Client: The target is a bacterial MaoC-like domain-containing protein: MTTKAHEAEPRYFSSLRLGEKHVSAGRTVTEADIVLFAGLSGDFNSLHTDDEWVRANTGYRRRIAHGLLVLAMSSGLRTPGLDQLHVLGFLNTERAMVAPTYPGDTLYVTQMITALRPSRSRPGAGIVTIEVETATQDGTVVQRGTDVLLVGGKDES

The starting design is a 64-residue minibinder: SSAEEIANAFEAVRILVRQLKRAGEDPLESEDFKWAQEQVVEEVVEEDPDVDTDAVREELKALV

The two are predicted to dock like this:
């Protein structure tokens, strides 16, 4: 048996149902992740790099992860039920940054399909709106928002 | 279960209405909302073919 013959079929737009709710596995945010993202993004703001500055100038107990790092991690978290979507485009994303994420926090993402709109220009494909909530191990919501995806249909020959 | 799926679909519409209002849109004019209404109706009819579909649509409009 070849690995391609055993591979699960992608999820296409027509298989999606309004109100589907899926929860990811966890991912722990490390200090190394924050350092690497500072280097990748060029964002060396004291909020993310300087515990003494944070203690002196904010109400946070120590430096925090970049909001964009948490967004990126939430996008990459494997979410059973939706991790095989036949995504053709990532059309929009928005997030409210509602609480800080500290080094050592473990992130979980909950996704719910809130809109399914068939594409008029791509038969079988459609626009999927997903409510996204990112929370830590203690149930604290750190980000909430929306992703909008173009999801493909199954090709016919 | 079918009842759980219908409850989830209603919750999705409730969330969609909040999303549309925050974006400054009128949910009753939204194509996303119109599609969501019909998708809920389809699920409800599948569970109970005798349901009054106009009543279901009005219930969903009342979420706005």

Where do they meet?

Consultant: The binder's first two helices lie against the target's strands, around Met112 to Pro118 and Glu131, and reach Leu18 in a neighboring loop. All structures and binding effects here are computed, not measured.

Client: What comes of tyrosine in place of Trp35 and methionine in place of Ala36, in the binder's second helix?

Consultant: Predicted binding is weaker, so the start remains the incumbent. The smaller ring trades the target's Arg117 for Leu16's namesake in the strand, target Leu116, while methionine reaches target Ala115 as well as Leu18. The binder shifts, and its first helix loses some contacts and gains others. Either size change could be responsible.

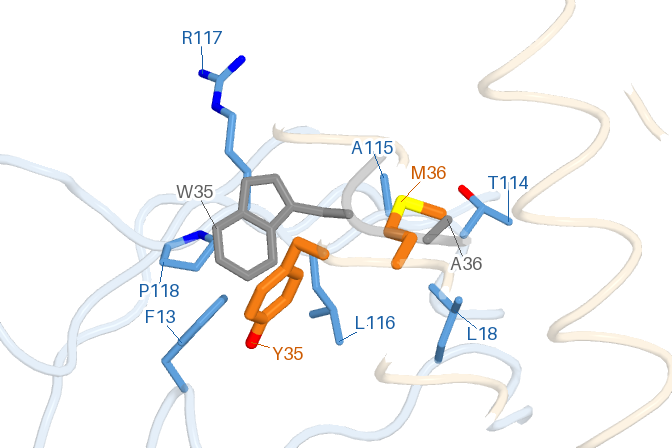
Tyr35 and Met36 near target Leu18 and Ala115 to Pro118, with old side chains gray, new ones orange and target residues blue. Dashes in these pictures mark polar contacts in a single prediction; the text goes by what most predictions agree on, which may be fewer bonds.

Client: And threonine in place of Ala12, with glutamate in place of Asp32?

Consultant: That scores far below the incumbent, with no reliable placement. Ala12, in the first helix, nestles against target Leu18 and Thr114, while Asp32, in the second, touches target Ala115 and forms a salt bridge with Arg117. Larger side chains may not fit one or both sites.

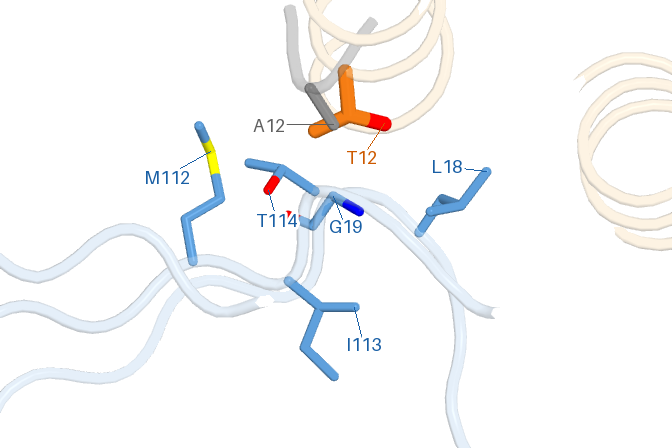
Threonine in place of Ala12, near target Leu18, Met112 and Thr114.

Client: What about isoleucine in place of Val13 and valine in place of Leu16?

Consultant: The calculation strongly disfavors them and settles on no clear complex. In the incumbent's first helix, Val13 grazes target Leu18 and Leu16 rests on target Ala115. Valine, shorter than leucine and less suited to helices, may lose that fit.

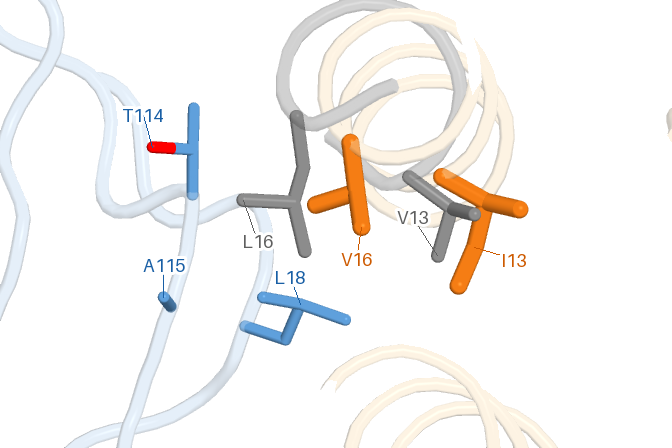
Ile13 and Val16 near target Leu18, Thr114 and Ala115.

Client: Isoleucine in place of Leu16, with aspartate in place of Glu31?

Consultant: Predicted binding is much weaker, and the docking is uncertain. Glu31 only brushes target Arg117 and Arg120. Branching near the backbone at position 16 may be the trouble in both variants, though neither isolates it.

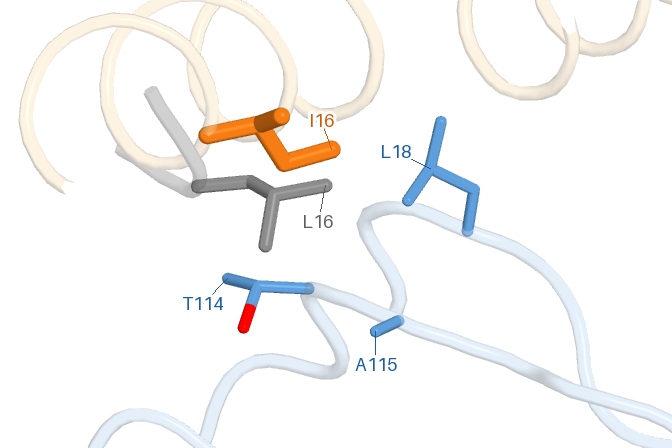
Isoleucine in place of Leu16, near target Leu18, Thr114 and Ala115.

Client: How about arginine in place of Gln19 and threonine in place of Val40?

Consultant: Predicted binding is stronger, making this the incumbent. Gln19, in the first helix, hydrogen-bonds to target Thr114 and Glu131. Arginine keeps the first bond, forms a salt bridge with Glu131 and reaches target Thr146, although binder Leu16 leaves target Ala115. Position 40 skims target Leu18 either way, so the charge pair is a plausible but unisolated cause.

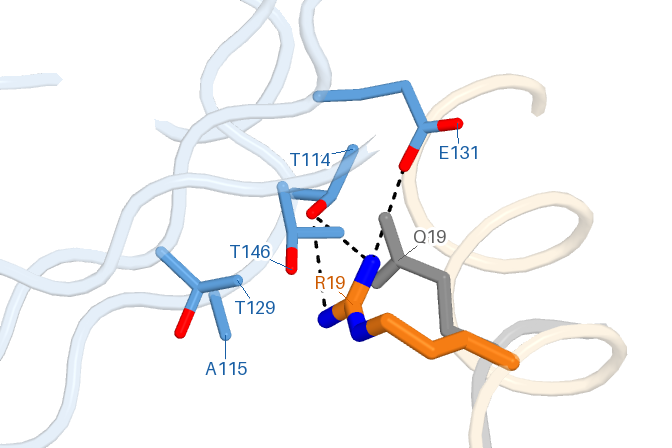
Arginine in place of Gln19, near target Thr114, Glu131 and Thr146.

Client: Isoleucine in place of Glu43, with asparagine in place of Asp50?

Consultant: This scores above the incumbent, and both mutations carry forward. Position 43, in the second helix, exchanges a salt bridge with target Arg17 for light contact with Arg17 and Leu18. Loop position 50 has no lasting contact. Binder Asn8 gains target Met112, while Trp35 loses target Arg117. These changes do not readily explain the gain.

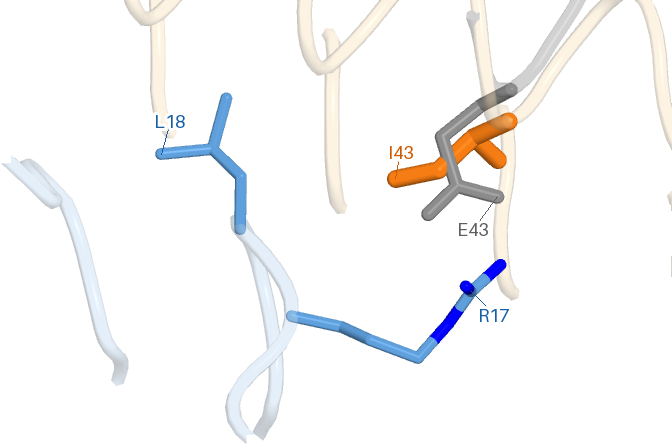
Isoleucine in place of Glu43, near target Arg17 and Leu18.

Client: What of leucine in place of both Asp32 and Trp35?

Consultant: The variant is heavily disfavored and cannot be placed with confidence. Leucine cannot reproduce the aspartate's salt bridge to target Arg117, and the ring resting on target Pro118 is gone too. Either could matter.

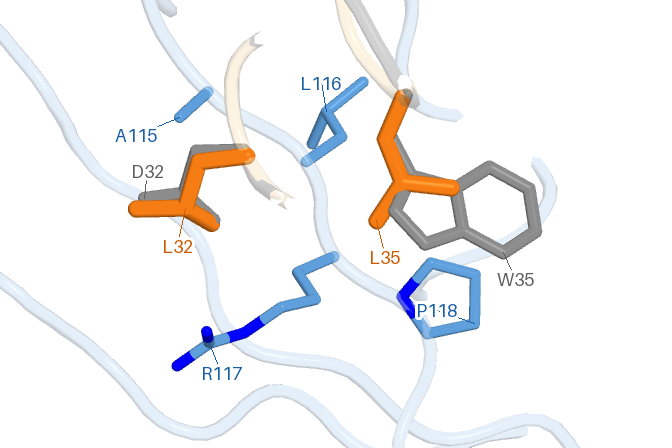
Leu32 and Leu35 overlaid on the earlier pose, near target Ala115 to Pro118.

Client: Aspartate in place of Ala12, with phenylalanine in place of Asp32?

Consultant: Predicted binding is far weaker, with no dependable arrangement. The old pose would put a charge against the target's nonpolar Leu18 and a bulky neutral ring by its Arg117, both probably unwelcome.

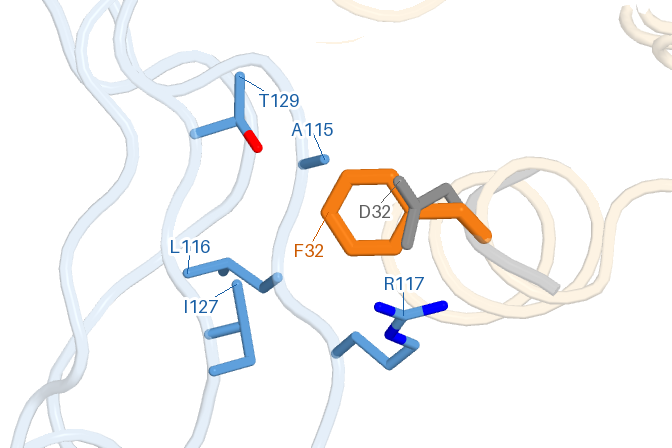
Phenylalanine in place of Asp32, overlaid on the earlier pose near target Ala115, Arg117 and Ile127.

Client: And isoleucine in place of Asp32, with glutamine in place of Glu46?

Consultant: It scores far below the incumbent, and its position is unresolved. These second-helix acids pair with target Arg117 and Arg17, respectively, so neutralizing them likely removes useful attraction.

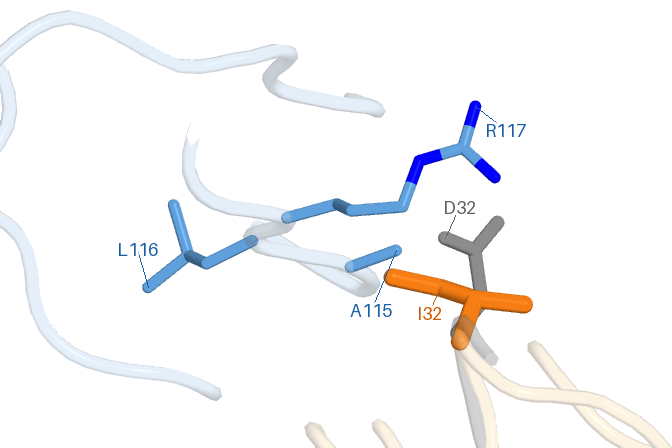
Isoleucine in place of Asp32, overlaid on the earlier pose near target Ala115 to Arg117.

Client: Leucine in place of Trp35, with glutamine in place of Ile43?

Consultant: Predicted binding is about the same, so the incumbent stays. Leu35 lies against target Arg117 and Pro118. Gln43 sits closer to target Arg17 and hydrogen-bonds to the Leu18 backbone. Leucine thus seems tolerable at 35, pointing to Asp32 as the costly loss in the double-leucine variant, unless glutamine compensates here.

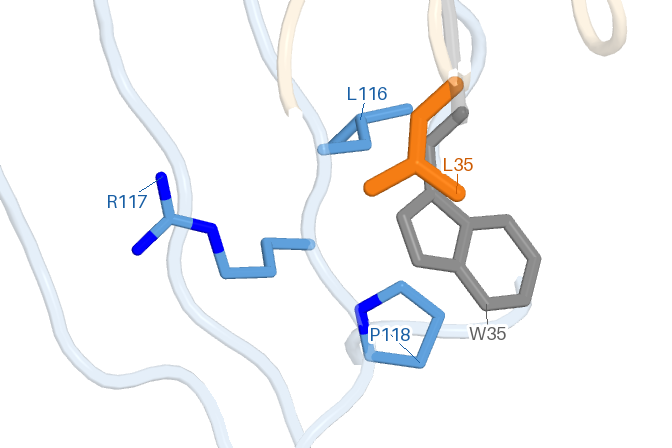
Leucine in place of Trp35, near target Leu116, Arg117 and Pro118.

Client: What happens with aspartate in place of Asn8 and glutamate in place of Ala9, in the first helix?

Consultant: The calculation strongly disfavors the pair. Position 8 keeps target Met112 but loses Gly19. Position 9 goes from grazing target Leu18 and Gly19 to a salt bridge with Arg17, and binder Ala12 gains target Met112. The contacts hardly explain so large a drop, though partly burying new charges may be costly.

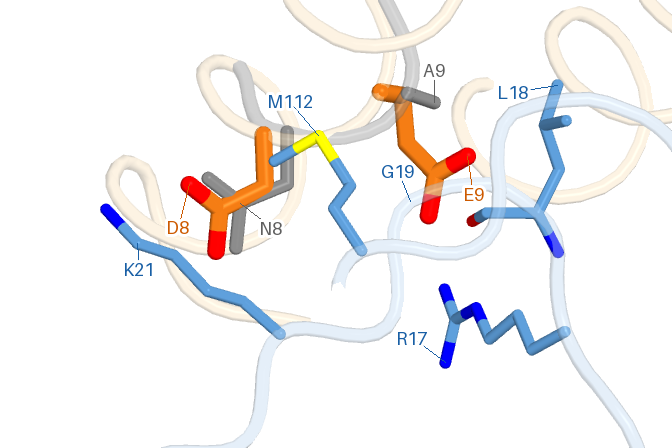
Asp8 and Glu9 near target Arg17, Gly19 and Met112.

Client: Lysine in place of Val13, with aspartate in place of Glu31?

Consultant: Predicted binding is much weaker, and no trustworthy complex emerges. In this incumbent, Glu31 forms a salt bridge with target Arg120, which aspartate may be too short to keep. Lysine would also bring charge near target Leu18.

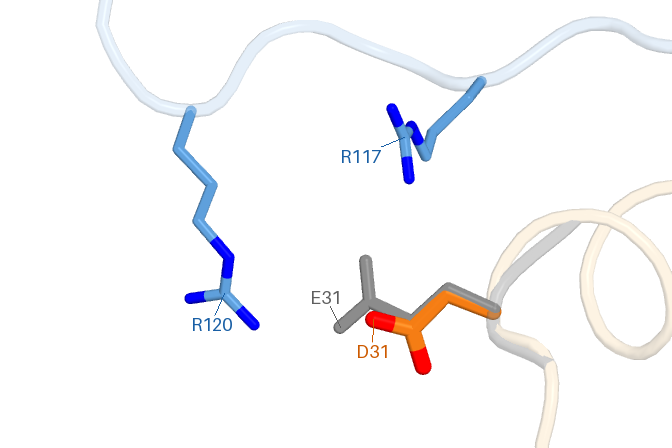
Aspartate in place of Glu31, overlaid on the earlier pose near target Arg117 and Arg120.

Client: How about glutamate in place of Asp26 and lysine in place of Val45?

Consultant: This variant scores above the incumbent and replaces it. Neither loop position 26 nor second-helix position 45 consistently touches the target, before or after, so contacts leave the gain unexplained.

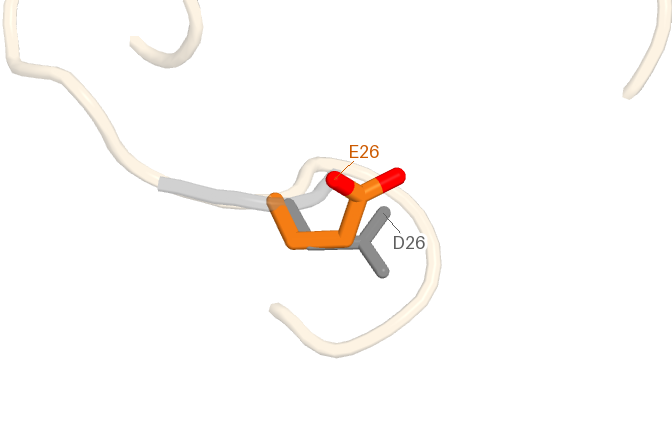
Glutamate in place of Asp26, with no target residue close enough to draw.

Client: Threonine in place of both Ala12 and Asp32?

Consultant: That is strongly disfavored, with no reliable docking. Threonine may crowd target Leu18 and Thr114 from position 12, and at 32 it offers target Arg117 no charge.

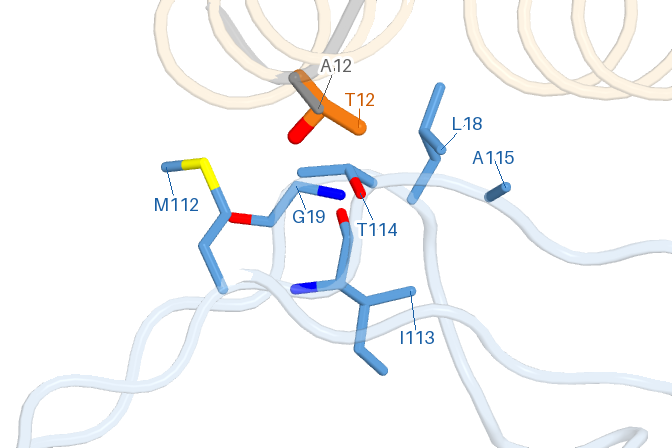
Threonine in place of Ala12, overlaid on the earlier pose near target Leu18, Met112 and Thr114.

Client: Tyrosine in place of Glu5, with arginine in place of Asn8?

Consultant: Predicted binding is far weaker, and the placement is doubtful. Glu5, in the first helix, pairs with target Arg17, and Asn8 fits against target Gly19 and Met112. Losing the acid, or adding bulk and positive charge, could disrupt this patch.

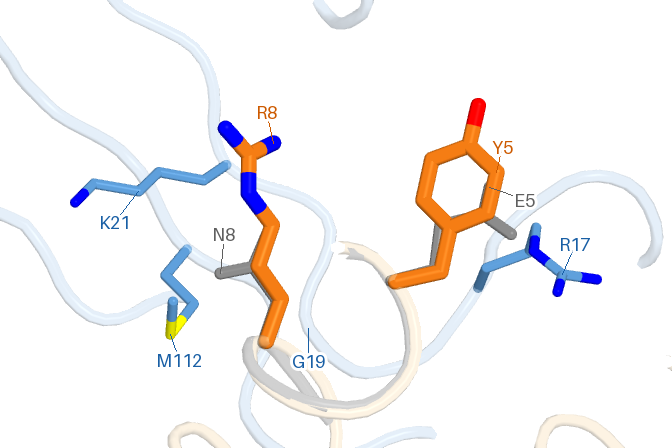
Tyr5 and Arg8 overlaid on the earlier pose, near target Arg17, Gly19, Lys21 and Met112.

Client: Arginine in place of Glu58, with glutamate in place of Lys61?

Consultant: It scores about level with the incumbent and is not kept. These third-helix positions make no stable target contact with either charge, which may explain the indifference.

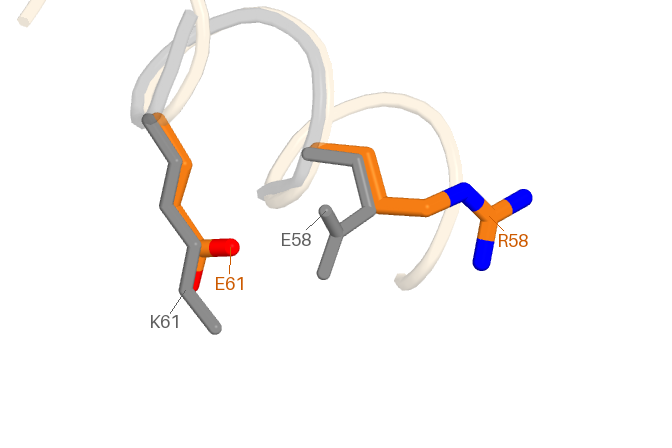
Arg58 and Glu61, with no target residue close enough to draw.

Client: And isoleucine in place of Glu5, with asparagine in place of Gln39?

Consultant: This scores far below the incumbent. Ile5 still touches target Arg17, but without a salt bridge. In the second helix, the shorter Asn39 keeps target Leu18 but loses the hydrogen bond to the Leu116 backbone. Binder Asn8 also loses target Met112. Any of these losses could contribute.

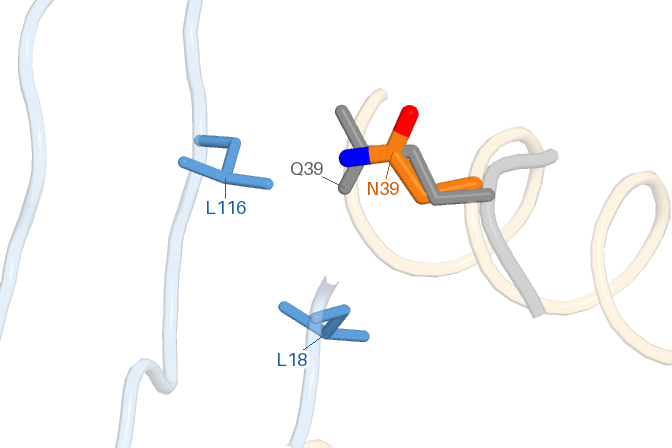
Asparagine in place of Gln39, near target Leu18 and Leu116.

Client: Which design comes out best?

Consultant: The one carrying Arg19, Glu26, Thr40, Ile43, Lys45 and Asn50. It scores far above the start, with a confidently predicted interface: SSAEEIANAFEAVRILVRRLKRAGEEPLESEDFKWAQEQTVEIVKEEDPNVDTDAVREELKALV

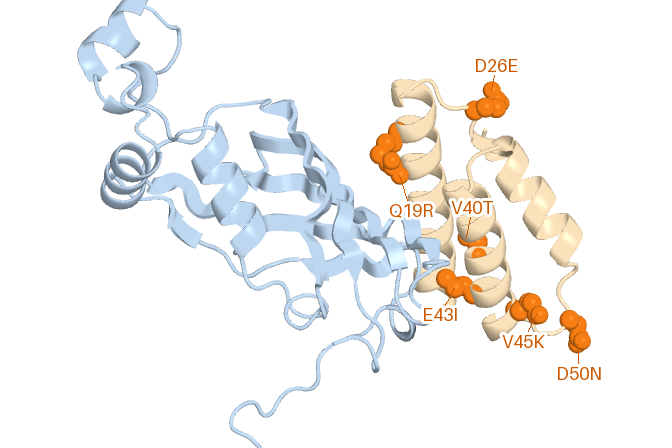
The final complex, with the target pale blue, the binder pale orange and side chains that differ from the start as orange spheres.

Client: What does this target want from a binder?

Consultant: The predictions favor acids facing its arginines: binder Asp32 at target Arg117, and Glu5 and Glu46 at target Arg17. They favor small residues, Ala12 and Ala36, against target Leu18, and Gln39 long enough to reach the target's Leu116 backbone. Binder Asn8 and Glu11 cover target Met112, Ile15 covers target Thr114 and Glu131, and tryptophan or perhaps leucine at 35 covers target Pro118. Arg19 arrives in a favored pair, though its salt bridge is not among the final model's main contacts.

The calculation disfavors variants that replace Asp32, enlarge Ala12 or Val13, put charge at position 8, shorten Glu31 or Gln39, or put valine or isoleucine at 16. Because the mutations come in pairs, each single-position preference remains an inference.